# Reading the interface between a minibinder and a HEPN domain protein

The target is a HEPN domain-containing protein, and the sequence shown may be just one domain of it. Its binding site spans helices and nearby loops, mixing aromatic side chains with charged ones.

Target sequence: MRVSPICFSLSGRGRLRDGHMARRHADWLAQARRDLKAARDSLADGNYEWCAFQAQQAAEKALKALLRFHHREIHGHTLVRLLKQIEDIGPIPADLPAMARELDRHYIQPRYPNAFAEGYPGEFYDEETATRCLRYAEEILAFVENRIG

Starting binder, 86 residues: QRISLAALQYYFENGKIDGYLAAIGVSEEDRPIVLAKFKEIAEKYPDDDDMIDEINDFLIANDLPDIPSAFLDAGARKLRKYLLSQ

Structure prediction before any mutation:
Amino acid sequence: MRVSPICFSLSGRGRLRDGHMARRHADWLAQARRDLKAARDSLADGNYEWCAFQAQQAAEKALKALLRFHHREIHGHTLVRLLKQIEDIGPIPADLPAMARELDRHYIQPRYPNAFAEGYPGEFYDEETATRCLRYAEEILAFVENRIG
Amino acid sequence: QRISLAALQYYFENGKIDGYLAAIGVSEEDRPIVLAKFKEIAEKYPDDDDMIDEINDFLIANDLPDIPSAFLDAGARKLRKYLLSQ
């Protein structure tokens, strides 16, 4: 099974959509939903490292979609930094910053230790951690969807 | 056999872009098309952050995984160097 959940033929030169049109908040939100589905599938398959990574990616795209919806310049890529920018727009639930910190902590940090050795990706993740990451991403996506309407 | 996140990061940050595209699910037939588009973007957008934003907008518009921000902290200039040497 491929690691990417997205597999389609990019048939025909010049049929690929312009990237500038994809910057609309709706496309980023749709991709956030796809990442969240991929995280659920990874959890079900026991791929806990991938679940945590995909959960963070889903949350990141969701927060970026909200900033784009409000025509804000986006600075940085961590959920904590994106939430600070969202606080300038309006109040956020008090527990969201802690969820963002947890997701930022667990999604990806190694710069090649054991990149090609067995045991590295799953050695530091378990089902409980992955489930928590998934739940936090679901809550962040729900927050964003509520604000965009 | 599932590729590890560390291996995927290694492919991207060390200029193994064809291997990276394969690992995220871009078919052998489509890889030259995607790489040609990346090169077009690199030529059009001299600012590295603008180049990456346009690449990721392109990937997302075509239902492909975007390049994770964690890979880009060191990698954007290397990607441009690779693309423009092709």

All structures and binding effects here come from computer prediction, and none from measurement. Each mutant is made from the running best and compared with it, beginning with the starting binder. Changes always refer to binder residues.

## 1. S4E

Q: S4, in the binder's opening loop, hydrogen-bonds to the backbone of the target's A115. Is S4E an upgrade?

A: No, it is a predicted downgrade. The glutamate loses that bond and only grazes the target's W50. Binder I3 also loses its backbone hydrogen bond to W50, while L5 and Y10 lose some packing. New contacts from binder R2 and N56 apparently do not compensate. A short serine probably fits this spot better.

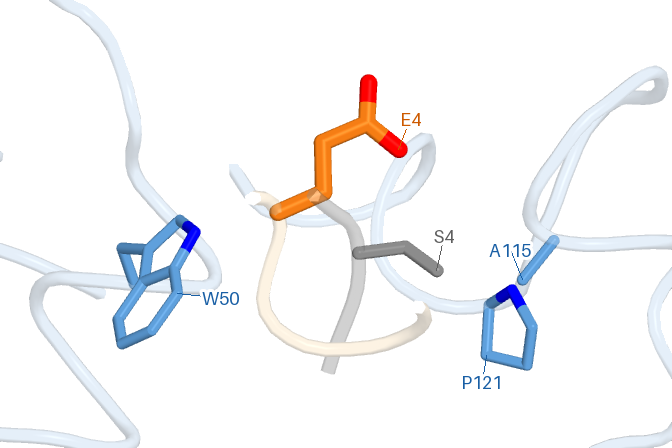
S4E near target W50, A115 and P121, with the old side chain in gray, the new one in orange and target residues in blue. Here and below, any dashes link polar atoms that lie close in one sampled model; the text counts only contacts that most of the models share.

## 2. Q9E

Q: Q9, in binder helix 1, lightly brushes the target's P110, R111 and Y112. Would you expect Q9E to destabilise the complex?

A: Yes, the complex is likely destabilised. The mutant cannot be placed reliably on the target. An acid near R111 might look attractive, and the original faint contacts do not explain the loss.

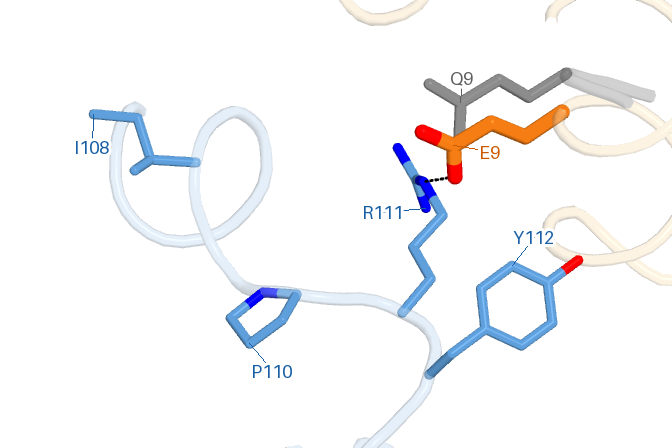
Q9E beside target I108, P110, R111 and Y112.

## 3. E54D

Q: E54, in binder helix 4, forms a salt bridge with the target's R23. In which direction, if any, does E54D move binding?

A: Sharply downward in the prediction, and no dependable binding arrangement emerges. Aspartate keeps the charge but is one carbon shorter, so it may fail to reach R23. It is also less favorable in a helix.

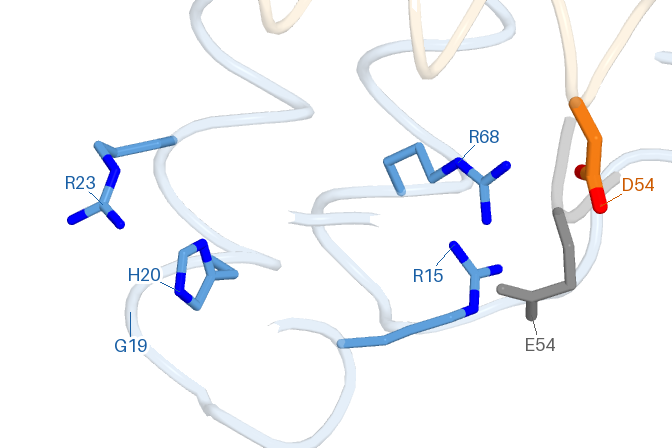
E54D with target R15, G19, H20, R23 and R68.

## 4. F71K

Q: F71, in binder helix 5, makes no lasting contact with the target. Is F71K a gain or a loss for binding?

A: Seemingly a large loss, with the modelled placement of the binder left uncertain. No lost target contact accounts for it. The phenylalanine may support the binder's own fold, a job that a charged lysine would do poorly.

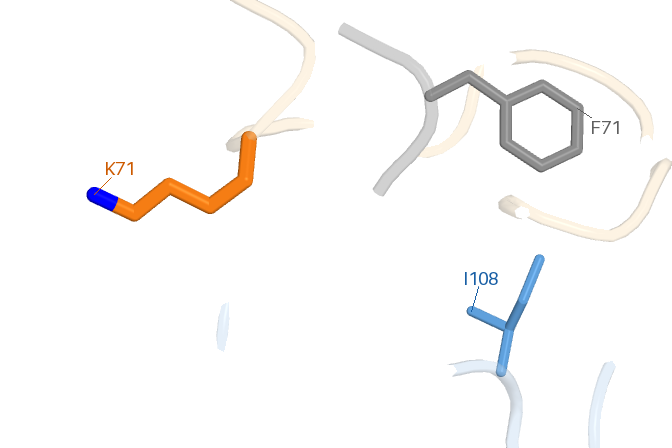
F71K near target I108, with the mutant overlaid on the earlier design's pose.

## 5. F58I

Q: F58, in binder helix 4, rests against the target's L16. Does F58I leave affinity intact?

A: No, predicted affinity drops. Isoleucine still meets L16 and also touches the target's D18, but binder A61 loses its packing on target R17. The smaller, branched side chain may seat this end of the helix less well.

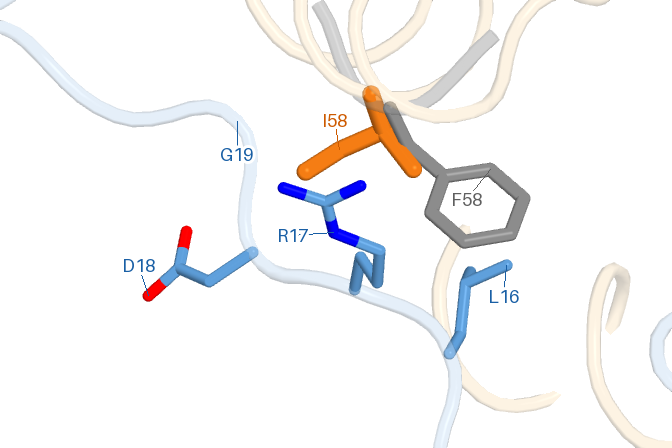
F58I alongside target L16, R17, D18 and G19.

## 6. D66M

Q: D66, in the binder loop between helices 4 and 5, forms a salt bridge with the target's K61 but also lies near the like-charged target D35. Is D66M an upgrade?

A: No, it is computed to be a major downgrade, without a trustworthy docked position. Methionine removes both the possible repulsion and the salt bridge, and the result suggests that the bridge matters more.

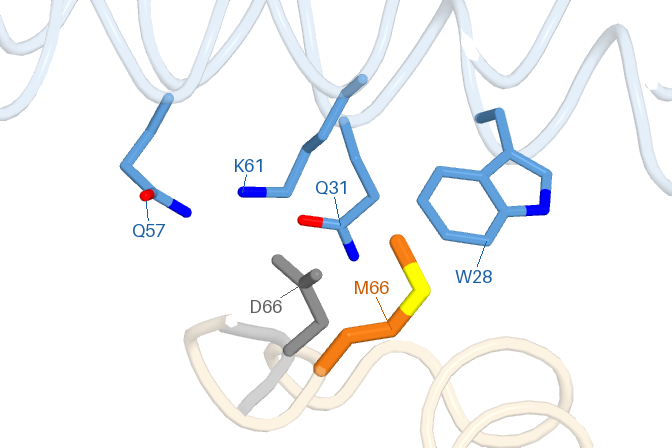
D66M among target W28, Q31, Q57 and K61.

## 7. I60E

Q: I60, in binder helix 4, nestles against the target's D27, W28 and Q31. Would you expect I60E to destabilise the complex?

A: Yes, the complex is likely much less stable, and how the partners would meet is unclear. Glutamate presumably gives up hydrophobic packing on the tryptophan while bringing a negative charge close to D27.

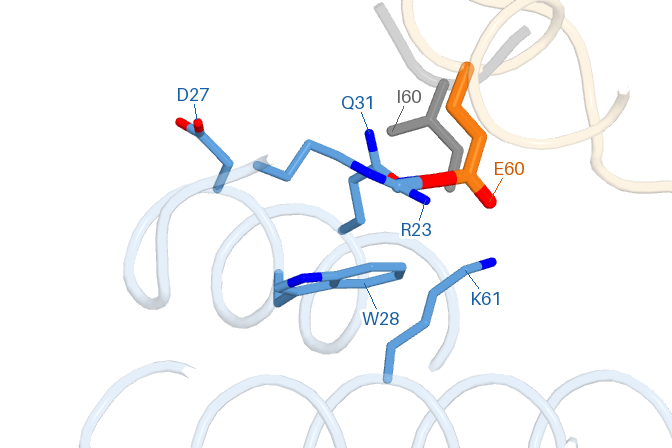
I60E with target R23, D27, W28, Q31 and K61.

## 8. E13W

Q: E13, in binder helix 1, forms a salt bridge with the target's R111, and both hydrogen-bonds to and lies against target Y112. Which way, if at all, does E13W shift binding?

A: Downward: predicted binding deteriorates, and the mutant has no convincing fit. Tryptophan can stack on arginine or tyrosine, but it cannot supply the charge pairing, and its bulk may be awkward here.

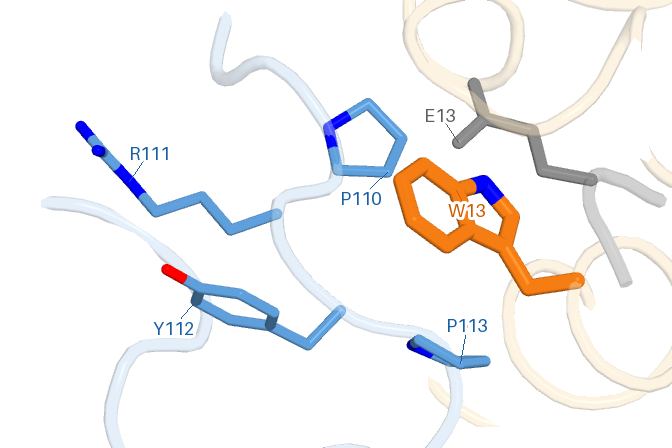
E13W next to target P110, R111, Y112 and P113.

## 9. S69L

Q: S69, in binder helix 5, hydrogen-bonds to the target's E60 and touches target H77. Would you call S69L a gain or a loss?

A: A loss, by the prediction, with the binder's position in doubt. Leucine has no hydroxyl to offer E60 and probably crowds a polar spot suited to a small side chain.

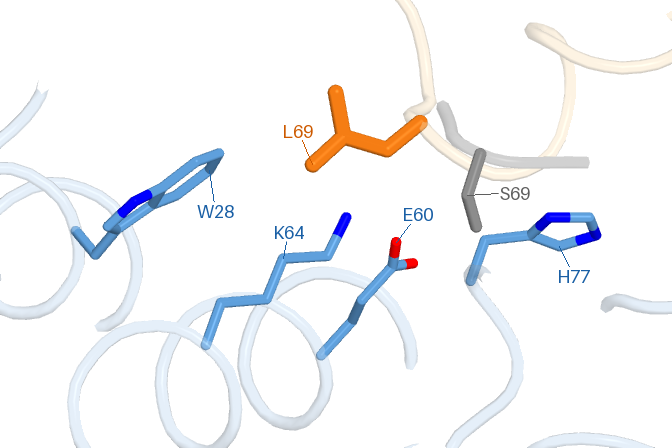
S69L near target W28, E60, K64 and H77.

## 10. L5M

Q: L5, in binder helix 1, sits against the target's E49, W50 and F53. Does affinity survive L5M intact?

A: No, predicted affinity falls steeply, and no reliable model of the complex results. Both residues are hydrophobic, so shape is the likely issue. Branched leucine may fill this aromatic patch more snugly than a long, flexible methionine.

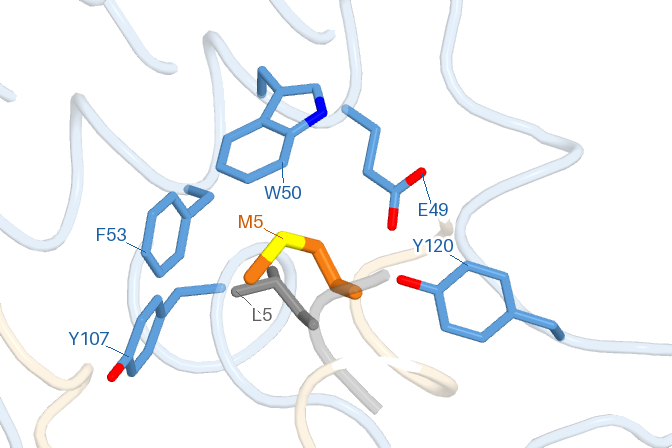
L5M with target E49, W50, F53, Y107 and Y120.

## 11. D66I

Q: The running best still has loop residue D66, paired with the target's K61 and close to target D35. Is D66I an upgrade?

A: No, it is a severe predicted downgrade, and the docking is unresolved. Branched isoleucine fares much as methionine does, which points to the missing charge more than to a particular shape.

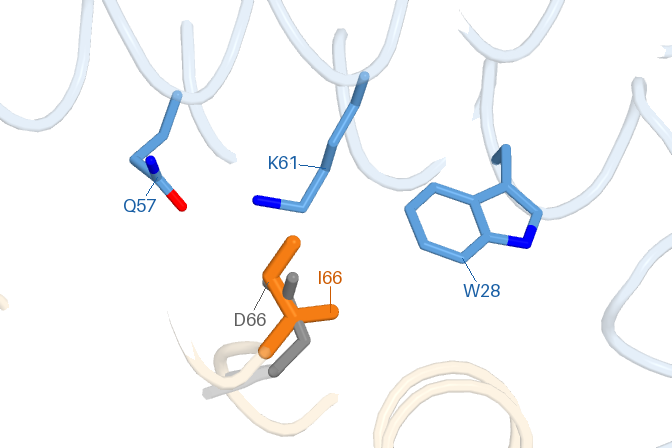
D66I overlaid on the earlier design's pose, near target W28, Q57 and K61.

## 12. D66P

Q: Proline restricts a loop's backbone, whereas binder D66 offers a charge to the target's K61. Would you expect D66P to destabilise the complex?

A: Yes, the complex is likely destabilised to a large degree, again with no credible placement. Proline may distort the loop, but the simplest explanation shared by methionine, isoleucine and proline is that none can pair with K61.

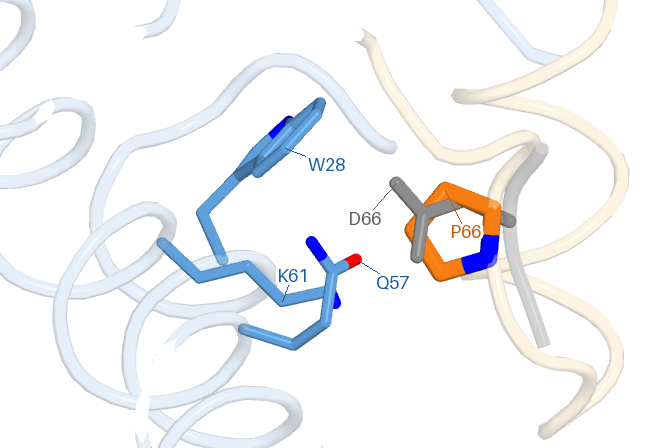
D66P superimposed on the earlier design's pose, with target W28, Q57 and K61.

## 13. A74Y

Q: A74, in binder helix 5, has no persistent contact with the target. In which direction, if any, does A74Y move binding?

A: Upward: predicted binding improves, and A74Y enters the running best. Tyrosine lies against the target's P110 and R111. The binder shifts, losing packing between its A6 and target A115, and between its Y10 and E13 and target Y112. Aromatic rings pair well with proline and arginine, and reaching this surface probably outweighs those losses.

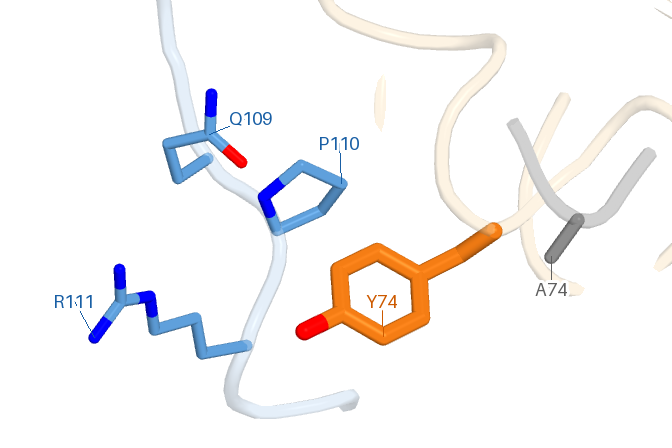
A74Y beside target Q109, P110 and R111.

## 14. A61Y

Q: A61, in binder helix 4, touches the target's R17. Is A61Y a gain or a loss for binding?

A: Seemingly a gain in the model, so the running best now carries A74Y+A61Y. The binder repositions, and the tyrosine hydrogen-bonds to R17 while packing against target R17, H20 and R24. Its broad, uncharged ring likely covers surface that alanine cannot reach.

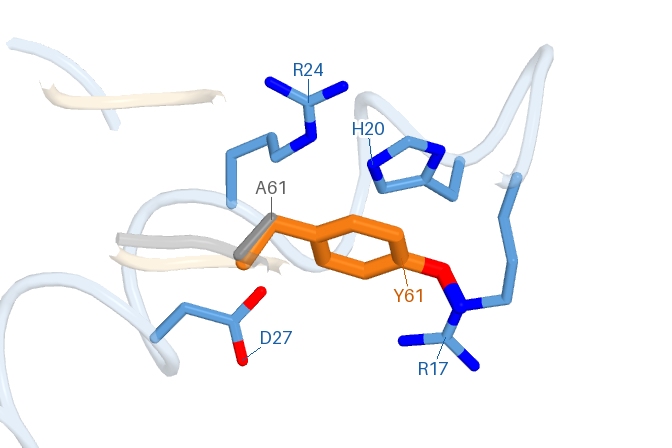
A61Y among target R17, H20, R24 and D27.

## 15. Y61E

Q: Binder Y61 now hydrogen-bonds to the target's R17 and leans on target R17, H20 and R24. Does Y61E leave affinity intact?

A: No, computed affinity drops heavily. The binder moves, and the new glutamate ends up near the target's D27 despite the arginines nearby. Binder E54 gains a salt bridge with target R24, but lost ring packing and charge repulsion probably dominate.

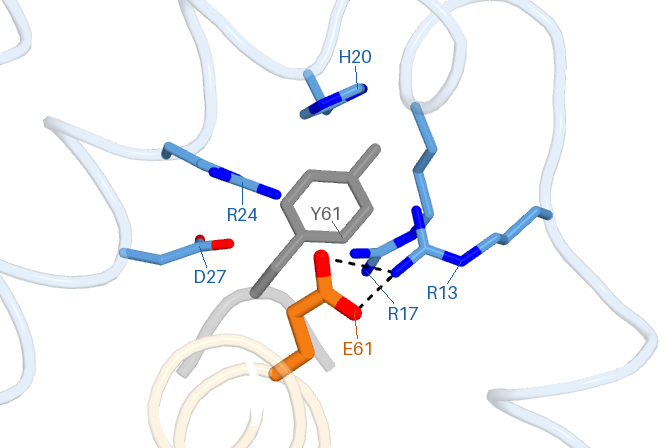
Y61E with target R13, R17, H20, R24 and D27.

## 16. D30E

Q: D30, in binder helix 3, touches the target's L10 in the starting design but has no steady target contact in the running best. Is D30E an upgrade?

A: Yes, a predicted upgrade, and it joins the running best. The glutamate makes no steady contact either, but the binder resettles and its D73 gains a hydrogen bond to target Y107. The effect looks indirect, perhaps through glutamate's greater preference for helices, and the contacts do not establish its cause.

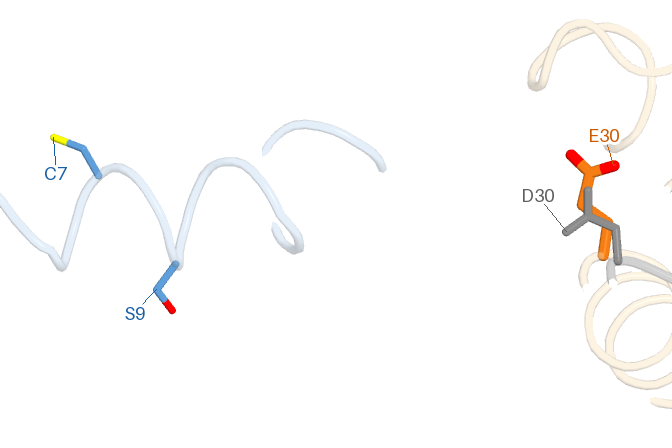
D30E near target C7 and S9.

## 17. D73K

Q: D73, in binder helix 5, hydrogen-bonds to the target's Y107. Would you expect D73K to destabilise the complex?

A: Yes, the complex is likely far less stable. Lysine finds no steady partner, and the binder shifts. Packing is lost between binder R2 and target W50, binder L5 and target I108, and binder D57 and target R24. Binder Y61 and N62 gain contacts with target R17 and L16, apparently too little to compensate. The acid probably helps hold the whole binder in position through Y107.

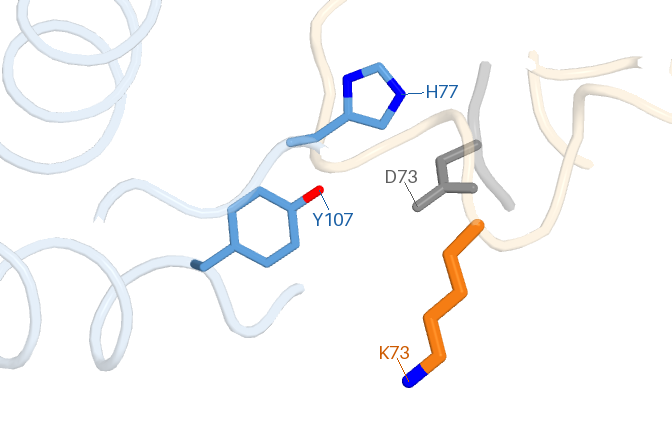
D73K beside target H77 and Y107.

## The resulting design

The best design overall carries D30E+A61Y+A74Y. It is predicted to bind far better than the starting binder, and its interface is modelled with confidence.

Final sequence: QRISLAALQYYFENGKIDGYLAAIGVSEEERPIVLAKFKEIAEKYPDDDDMIDEINDFLIYNDLPDIPSAFLDYGARKLRKYLLSQ

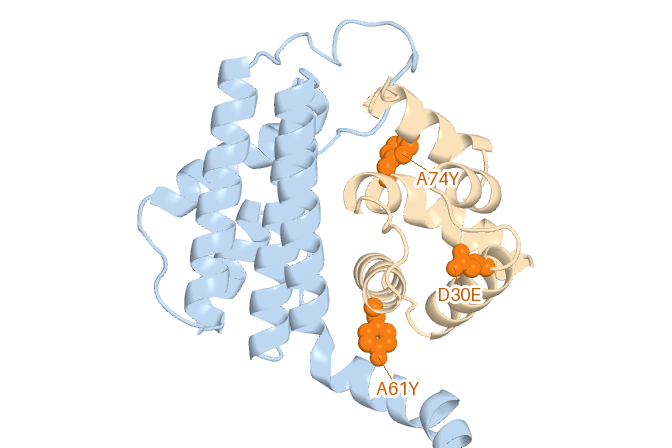
The whole final complex, with the target in pale blue, the binder in pale orange and the side chains that differ from the start as orange spheres.

## What this target wants from a binder

The predictions favor well-fitted hydrophobic side chains on the target's aromatic patches: leucine at binder position 5 against W50 and F53, and isoleucine at 60 against W28. They also favor tyrosine over alanine at binder positions 74 and 61. The first covers target P110 and R111. The second rests on target L16 and G19 in the final model, so its exact partners depend on how the binder sits.

The favored polar anchors are an acid at binder position 66 for target K61, a small hydroxyl at 69 for target E60, and an acid at 73 for target Y107. In the final model, binder D53 also pairs with target K64, and binder D57 with target R24 and R68, though neither position is tested by a mutant. Glutamate is preferred to aspartate at binder position 30, for unclear reasons.

The predictions argue against acids at binder positions 60 and 61, near target D27, against nonpolar replacements at 66 and 69, and against charge reversal at 73. They also favor keeping binder S4, Q9, E13, E54, F58 and F71, although these are tested only in the starting design. Even mild-looking changes such as L5M and E54D carry large predicted costs, so shape and reach appear to matter alongside chemical class.